User: The target is a heme-binding protein from Gammaproteobacteria.

Target sequence: MTSKLHNYVMALFFIFLSTTACAQEDESLMTYDLATRAMEAAEAYAREQGWNVTILITDQNNSVVMVRRLDGAGARTWDFATAKALAVNETGLSSGEYGRRILAQEIEEVEGAVTFAGGVPVFVNGQRIGAIATSGVRANQDEEVSIAGAETIGSTSSN

Starting nanobody, numbered sequentially: EVQLVESGGGLVQPGGSLRLSCAASGYTSSIHLMGWYRQAPGKGREFVAAIDWDGKINYADSVKGRFTISRDNSKNTVYLQMNSLRAEDTAVYYCAALTTDRGAEPYWGQGTQVTVSS

A model of the two together, with the target as the first chain:
């Protein structure tokens, strides 16, 4: 009688532990609060410059946390920002550095990524927590917007 | 479509200099990175130098300090200034461009011959 009850308790406990562990492995390191701070700074920078852009923020798993498409940003800016963030999350490099290494034959192509600047990684204490990517102006200007956001919550390099 | 035309190749003695040019035409607003490759007879194509839209530059180690890549913003043209040339620099030099419409697949020029011989 008692051994059967013990086995049911152990089985239920394993089921709950497995479910809890899987949920924690999906936890976004780019929290909503961090993304909000980065987004406010990136948008403020873009508005100060008079640039109409899409700003996209992902977590470390390339999952979107927050997007703002400013008035006047073209329809394709969402797709470009997404593809820049993909380059960042797959390689750990800025999307501009990814492109330079592609041309230098130092790295393999990431399907669906683009090779131009505007996406940057965000590191906190040496860990990449996600990416910020901007599209709508020149690629180096897009990157300035992304850096302005990233530097309010972390750095764009692992050091 | 983007088309790339190289020029400025030729015969030069060791220690000499050449300046290569690559002029882009067609849908040039899509270009965000341009560079140079070279291929010696019987060898694979080798990266030489690249410059992106904002002027960031990469060189192969074998040419660093001897070659300079630059861009003429008014003419969609990149240059390769080659100084202190050596026999091992002998190759066909190709211009390449990455564009926003082809992912990682570059456009290529037809090449210009550089021969370093005494």
């Amino acid at each position: 009688m008692t051994s059967k009850l013990h086995n049911y308790v152990m089985a239920l406990f394993f089921i709950f532990l497995s479910t809890t562990a899987c949920a924690q492995e999906d936890e976004s390191l780019m929290t909503y609060d961090l993304a909000t701070r980065a987004m406010e700074a990136a948008e403020a920078y873009a508005r100060e410059q008079g640039w109409n852009v899409t700003i996209l923020i992902t977590d470390q798993n390339n999952s979107v946390v927050m997007v703002r498409r400013l008035d006047g940003a073209g329809a394709r800016t969402w797709d470009f920002a997404t593809a820049k963030a993909l380059a960042v999350n797959e390689t750990g490099l800025s999307s501009g550095e990814y492109g330079r290494r592609i041309l230098a034959q130092e790295i393999e192509e990431v399907e669906g990524a683009v090779t131009f600047a505007g996406g940057v990684p965000v590191f906190v204490n040496g860990q990449r927590i996600g990416a910020i990517a901007t599209s709508g102006v020149r690629a180096n200007q897009d990157e300035e917007v992304s850096i302005a956001g990233a530097e309010t919550i972390g750095s764009t390099s692992s050091n | 479509e983007v088309q790339l035309v190289e020029s400025g190749g030729g015969l030069v003695q060791p220690g000499g200099s050449l300046r290569l040019s690559c002029a882009a035409s067609g849908y040039t607003s899509s270009i965000h990175l341009m560079g140079w490759y070279r291929q010696a007879p019987g060898k694979g194509r080798e990266f030489v130098a690249a410059i992106d839209w904002d002027g960031k530059i990469n060189y192969a180690d074998s040419v660093k300090g001897r070659f300079t890549i630059s861009r003429d913003n008014s003419k969609n043209t990149v240059y390769l200034q080659m100084n202190s040339l050596r026999a091992e620099d002998t190759a066909v030099y190709y211009c390449a461009a990455l564009t926003t419409d082809r992912g990682a697949e570059p456009y290529w020029g037809q090449g210009t011959q550089v021969t370093v011989s005494s």

Reply: All structures and binding effects discussed here are computed estimates, and none has been tested experimentally.

User: What does Ile57Thr do to the nanobody?

Reply: The mutant ranks about level with the starting design, which remains the baseline. Neither side chain at this CDR2 position holds a steady contact with the target, which may be why a smaller, polar residue matters little. Elsewhere, binder Ala104 loses contact with target Ile102.

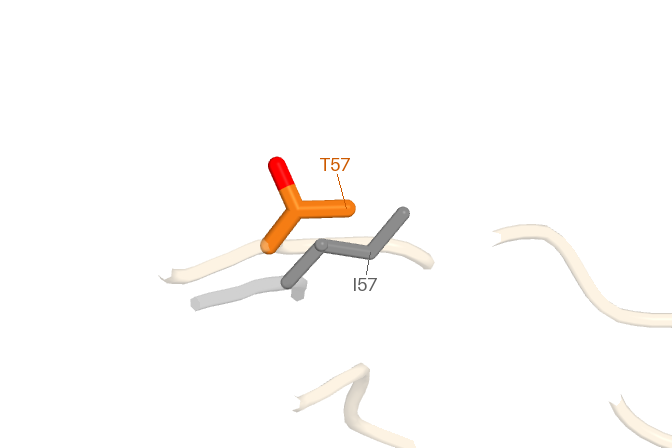
Ile57Thr, with no target residue near enough to draw; close-ups show old side chains in gray, new ones in orange and target residues in blue. Each close-up shows one of several predicted models, with close polar atoms joined by dashes; the text follows the consensus of the predictions, so the two can differ.

User: What about Leu33Val+Asp54Thr?

Reply: This pair is predicted to improve binding and becomes the baseline. In CDR1, Val33 sits against the target's helical Arg100 and Leu103, as leucine did. In CDR2, Thr54 keeps the contact with target Asn140 but removes a negative charge near target Glu143. Binder Asp52 also gains packing against target Arg100, and binder Leu98 against target Ile102. Less repulsion and a closer fit are both plausible reasons, but the edits are not separated.

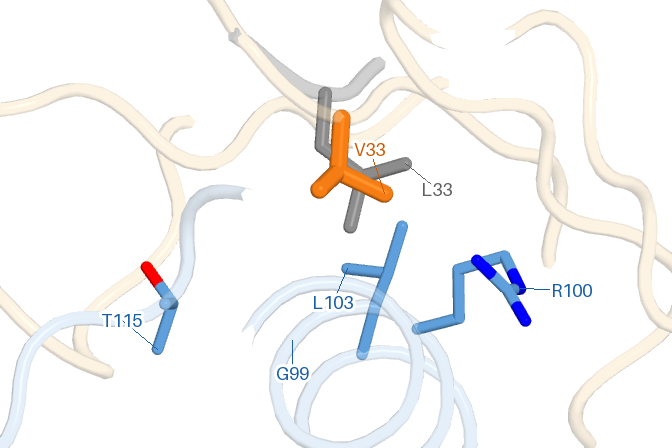
Leu33Val beside target Gly99, Arg100, Leu103 and Thr115.

User: And Ala104Lys in CDR3?

Reply: It ranks lower, so alanine stays. Lysine preserves alanine's contacts with target Ile102 and Glu109 and adds a salt bridge to Glu109, while binder Asn58 gains a hydrogen bond to target Glu97. These contacts don't explain the decline. Possibly the bridge fails to repay the cost of restraining a long side chain and removing its water.

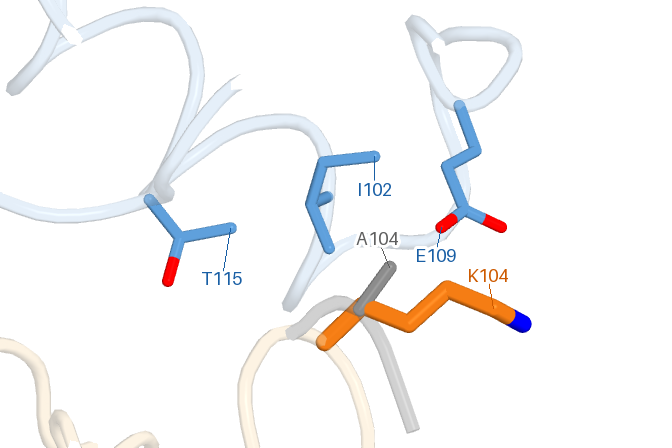
Ala104Lys with target Ile102, Glu109 and Thr115.

User: How does Ile57Thr+Gly103Pro+Glu105Asp fare?

Reply: It ranks far higher, and all three edits enter the baseline. Gly103 in CDR3 only grazed target Thr115, whereas Pro103 forms a backbone hydrogen bond with it. Binder His32 gives up its own hydrogen bonds and packing with Thr115. Position 57 just brushes target Arg100 before and after, and neither residue at 105 has a steady contact. Proline may hold the loop in a suitable shape, though this mutant alone cannot assign the credit.

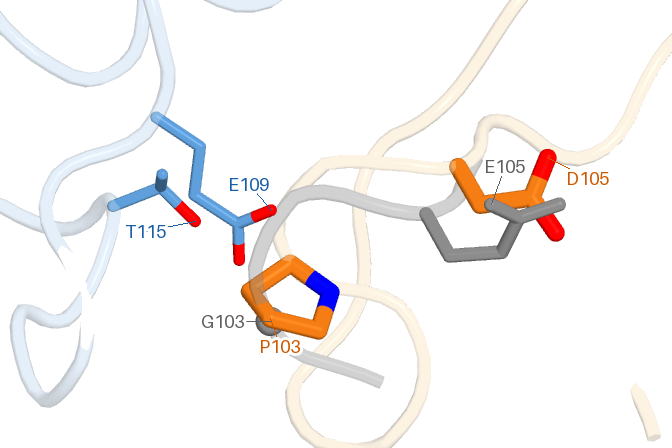
Gly103Pro and Glu105Asp near target Glu109 and Thr115.

User: What happens with Thr54His?

Reply: It is predicted to destabilize the complex greatly, and Thr54 is retained. Threonine rested against target Asn140. Histidine also reaches target Ala117 and Glu143, hydrogen bonding to the latter. The added contacts don't account for the result, though the ring may be too bulky to sit there without strain.

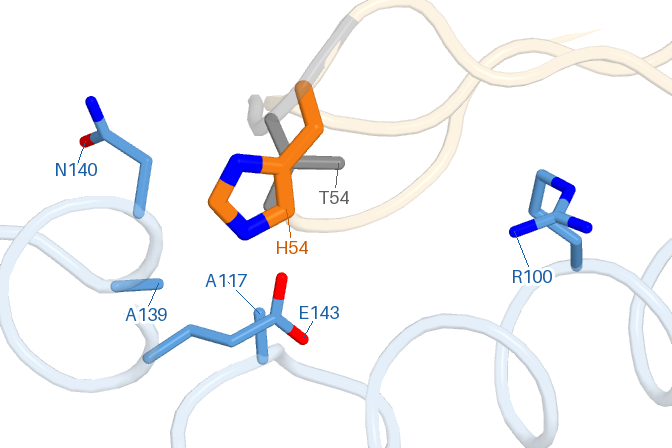
Thr54His among target Arg100, Ala117, Ala139, Asn140 and Glu143.

User: What does Ala50Trp+Ala104Asn give?

Reply: A mutant far inferior by the score, so the baseline stands. Ala50 in CDR2 lightly touched target Arg100 and Leu103, and binder Ala104 lay against target Glu109. The mutant has no reliable binding pose, leaving its new contacts unknown. Tryptophan might crowd the target helix, but asparagine could contribute too.

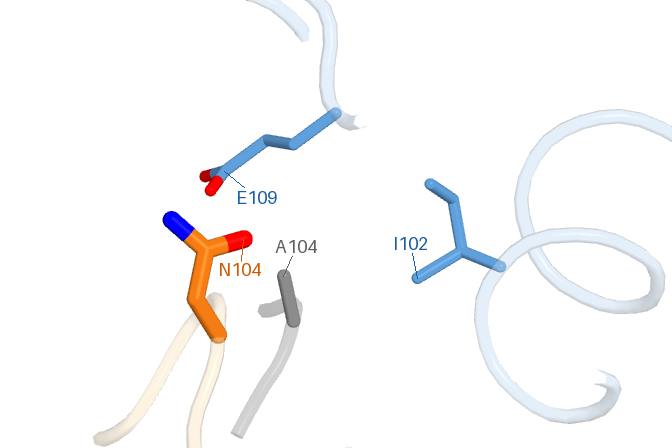
Ala104Asn, overlaid on the earlier pose, with target Ile102 and Glu109.

User: How about Asp52Gln+Lys56Arg+Asn58Lys, all in CDR2?

Reply: That combination ranks much lower and is dropped. All three original residues pressed against target Arg100. Asp52 also formed a salt bridge with it, Asn58 hydrogen bonded to it and to target Glu97, and Lys56 paired with target Glu143. No dependable pose emerges for the mutant. Removing a negative charge and adding a positive one beside an arginine probably disrupts this network.

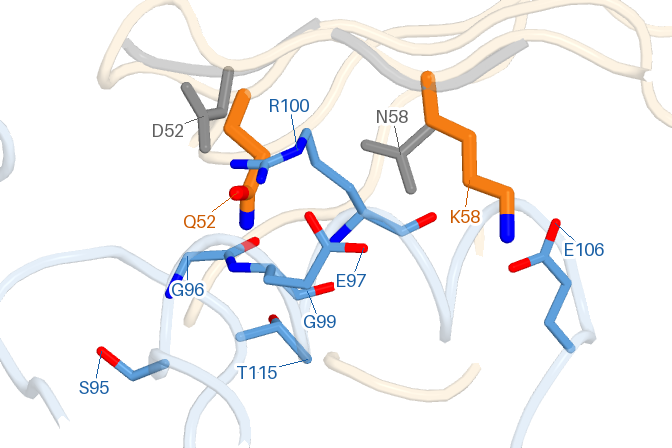
Asn58Lys and Asp52Gln, overlaid on the earlier pose, near target Gly96, Glu97 and Arg100.

User: And Asp52Tyr+Ala104Asn?

Reply: The pair is predicted to impair binding severely and is not kept. Tyrosine cannot reproduce the salt bridge from Asp52 to target Arg100, and asparagine enlarges the binder residue facing target Glu109. The lost charge is a reasonable suspect, but the pose is uncertain and neither edit is isolated.

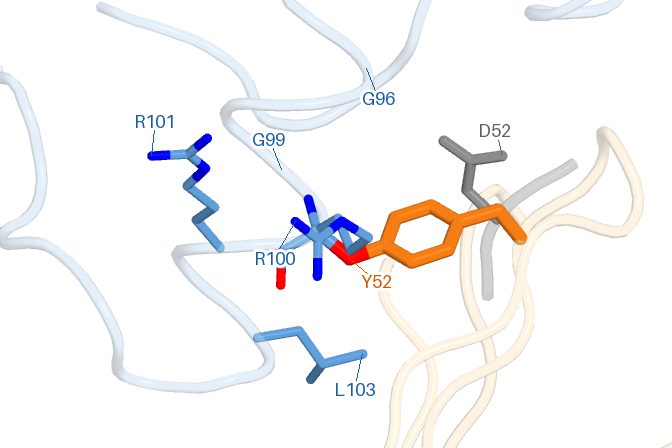
Asp52Tyr with target Gly96, Gly99, Arg100, Arg101 and Leu103.

User: What is the result of Thr54Asp+Ala96Ile+Pro106Leu?

Reply: It falls far lower in rank, leaving the baseline unchanged. Thr54 contacted target Asn140, while in CDR3 Ala96 skimmed target Leu103 and Pro106 nestled against it. The mutant cannot be placed reliably. Asp54 may bring back repulsion from target Glu143, but the starting design docked with that residue, so crowding around Leu103 or a changed loop shape may also matter.

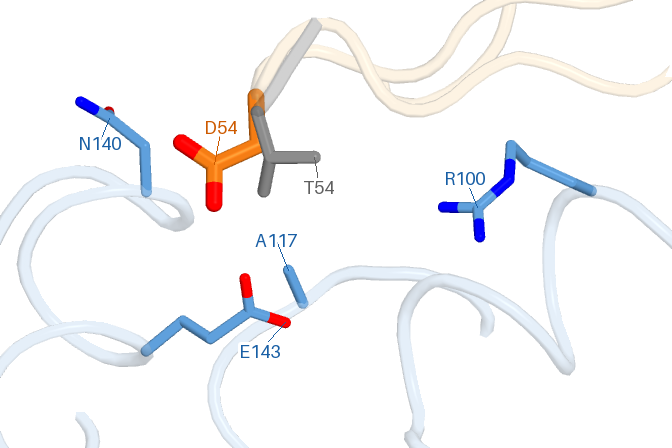
Thr54Asp, overlaid on the earlier pose, with target Arg100, Ala117, Asn140 and Glu143.

User: What about Asp52Gln+Ala96Trp?

Reply: These edits are predicted to destabilize the complex markedly, and neither is carried forward. Glutamine lacks the charge that paired Asp52 with target Arg100, and tryptophan needs much more room than Ala96 occupied at the edge of target Leu103. With no trustworthy pose, either could be responsible.

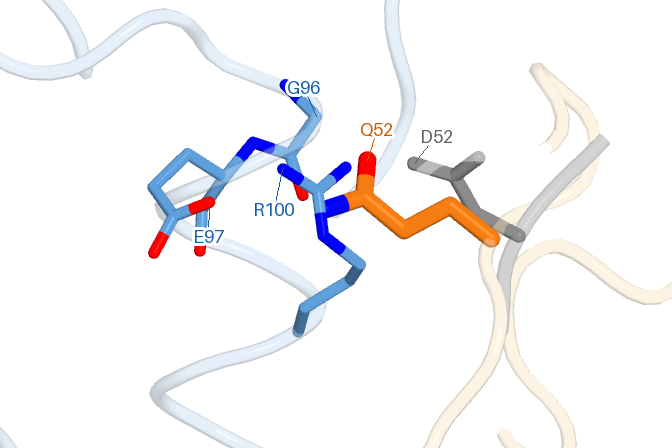
Asp52Gln, overlaid on the earlier pose, near target Gly96, Glu97 and Arg100.

User: What does Pro103Leu do by itself?

Reply: By the score it is far inferior, so proline stays. Leucine keeps the backbone hydrogen bond to target Thr115, and binder His32 regains its hydrogen bonds and packing there, while binder Val33 loses contact with target Gly99. The backbone bond is therefore not enough. This single edit suggests that proline itself matters, probably because its ring restricts the shape of CDR3.

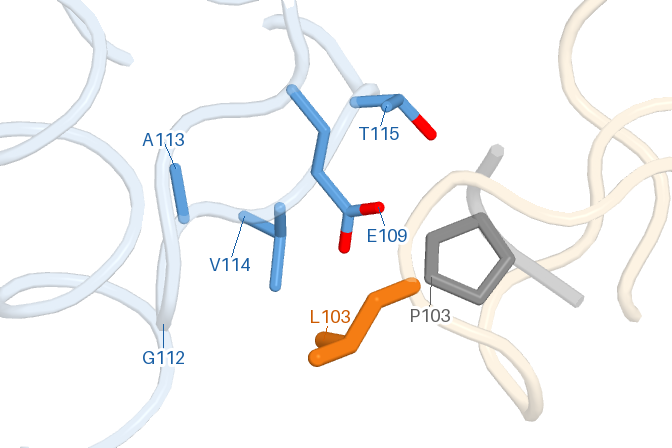
Pro103Leu beside target Glu109, Gly112, Ala113, Val114 and Thr115.

User: And Gly35Tyr in CDR1?

Reply: The mutant ranks much lower, and glycine remains. Gly35 made only glancing contact with target Leu103, and with tyrosine no convincing pose is found. Having no side chain here probably leaves room for that leucine, room an aromatic ring would take away.

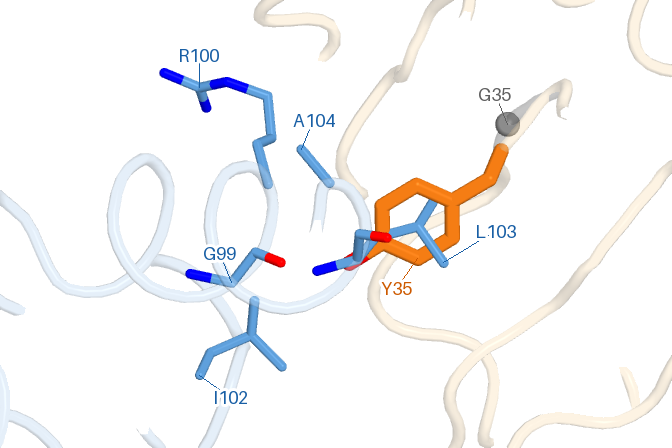
Gly35Tyr, overlaid on the earlier pose, with target Gly99, Arg100, Ile102, Leu103 and Ala104.

User: How does Leu98Phe+Pro106Leu compare?

Reply: It is predicted to impair binding substantially, so the baseline holds. Leu98 in CDR3 fitted against target Ile102, Leu103 and Thr115, with Pro106 also covering Leu103. The new contacts are unresolved. Both replacements are hydrophobic, which suggests that this patch needs a particular shape as well as nonpolar surface.

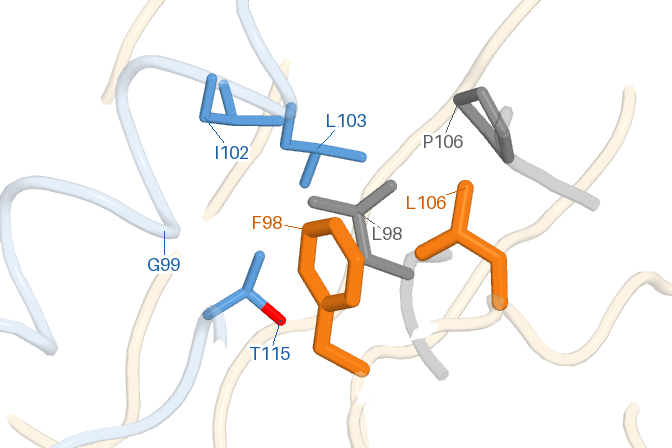
Leu98Phe and Pro106Leu around target Gly99, Ile102, Leu103 and Thr115.

User: What about Thr57Ser+Asn58Gln+Leu98His?

Reply: This mutant is also far inferior by the score and is set aside. Thr57 hardly met target Arg100, but Asn58 hydrogen bonded to target Glu97 and Arg100, and Leu98 covered target Ile102 and Leu103. The model settles on no clear pose. Longer glutamine might misalign the hydrogen bonds, and polar histidine might suit the hydrophobic patch poorly.

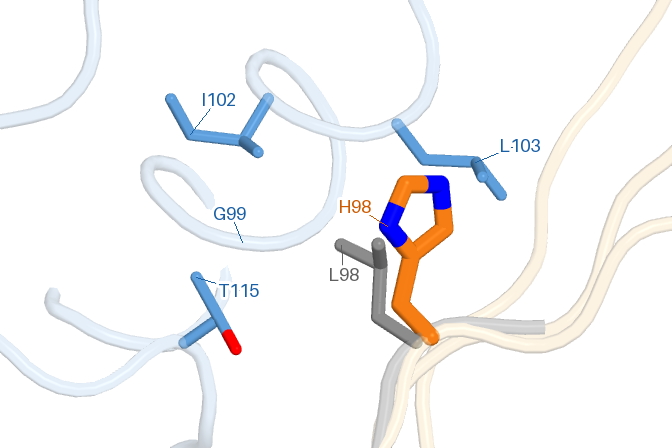
Leu98His, overlaid on the earlier pose, with target Gly99, Ile102, Leu103 and Thr115.

User: What does Trp53Leu do in CDR2?

Reply: It is predicted to stabilize the complex and joins the baseline. Tryptophan only brushed target Asn140, whereas leucine lightly meets target Arg138, Ala139 and Asn140. Binder Pro103 also gains packing against target Thr115. The large ring apparently contributed little, and a smaller side chain may let the nanobody seat better.

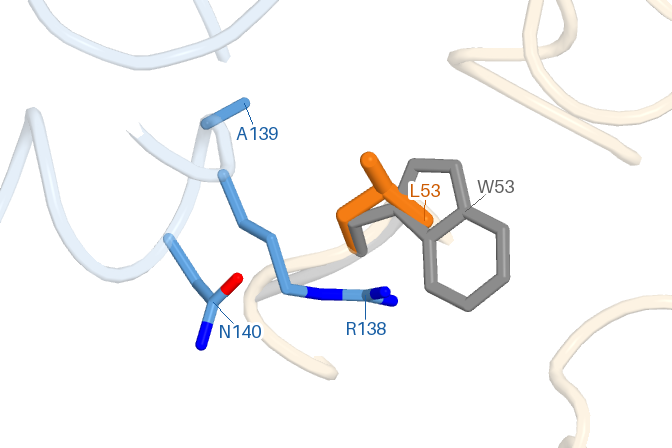
Trp53Leu next to target Arg138, Ala139 and Asn140.

User: And Asp52Trp+Pro103Gly?

Reply: The pair ranks far lower and is not adopted. Asp52 supplied packing and a salt bridge to target Arg100, and Pro103 supplied packing and a backbone hydrogen bond to target Thr115. The mutant's placement is unreliable. Losing the charge and loosening CDR3 could each contribute.

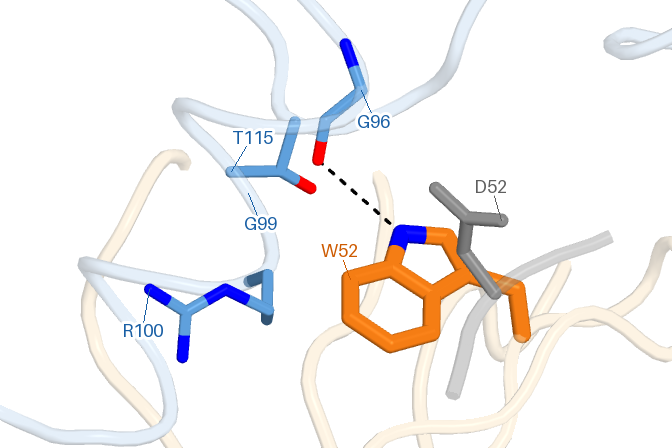
Asp52Trp with target Gly96, Gly99, Arg100 and Thr115.

User: What happens with Ala96Asp?

Reply: It is predicted to impair binding sharply, so alanine stays. Ala96 lay at the fringe of target Leu103, and aspartate yields no credible pose. A charge is probably costly in this nonpolar setting, although extra size or an effect on the nanobody's fold could also be involved.

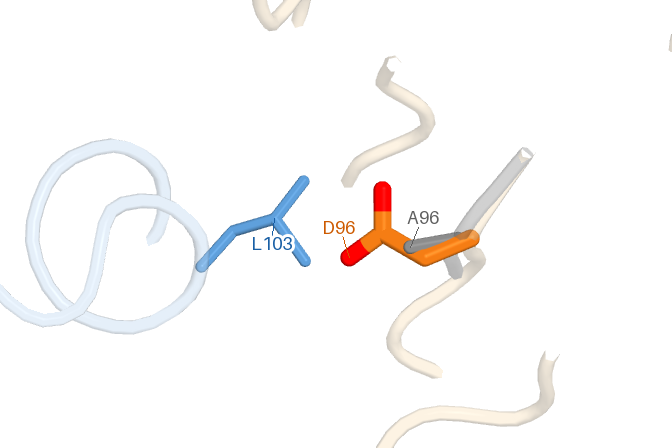
Ala96Asp, overlaid on the earlier pose, beside target Leu103.

User: Which design is best overall?

Reply: The baseline carrying Leu33Val+Trp53Leu+Asp54Thr+Ile57Thr+Gly103Pro+Glu105Asp. It ranks far higher than the start, and its interface is predicted with confidence.

Final sequence: EVQLVESGGGLVQPGGSLRLSCAASGYTSSIHVMGWYRQAPGKGREFVAAIDLTGKTNYADSVKGRFTISRDNSKNTVYLQMNSLRAEDTAVYYCAALTTDRPADPYWGQGTQVTVSS

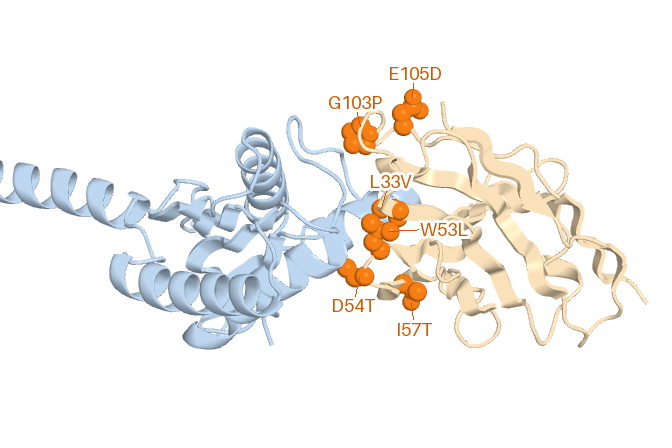
The final complex, with the target in pale blue, the binder in pale orange and side chains that differ from the start as orange spheres.

User: What does this target want from a binder?

Reply: The predictions favor a close, nonpolar fit around the target's helical Ile102 and Leu103, supplied by binder Val33, Leu98 and Pro106. Framework Tyr37 hydrogen bonds to the backbone of target Leu103 and Ala104, and Phe47 rests on that alanine. Binder positions 35 and 96, and perhaps 50, appear to need small, uncharged residues.

Around target Arg100, they favor a polar network: acidic Asp52 paired with the arginine, Asn58 bonding to it and to target Glu97, and Lys56 reaching target Glu143. These positions changed only in combinations, so their individual importance is less certain.

Near target Asn140, they favor leucine over tryptophan at binder position 53 and a small, neutral threonine at 54. In CDR3, they favor Pro103 against target Thr115 and alanine at 104 facing target Glu109.

The changes to avoid are bulk or charge beside target Leu103, loss of the acid facing Arg100, and replacement of Pro103. Extra contacts alone are a poor guide, since Ala104Lys adds a salt bridge and Thr54His a hydrogen bond, yet both are predicted to impair binding.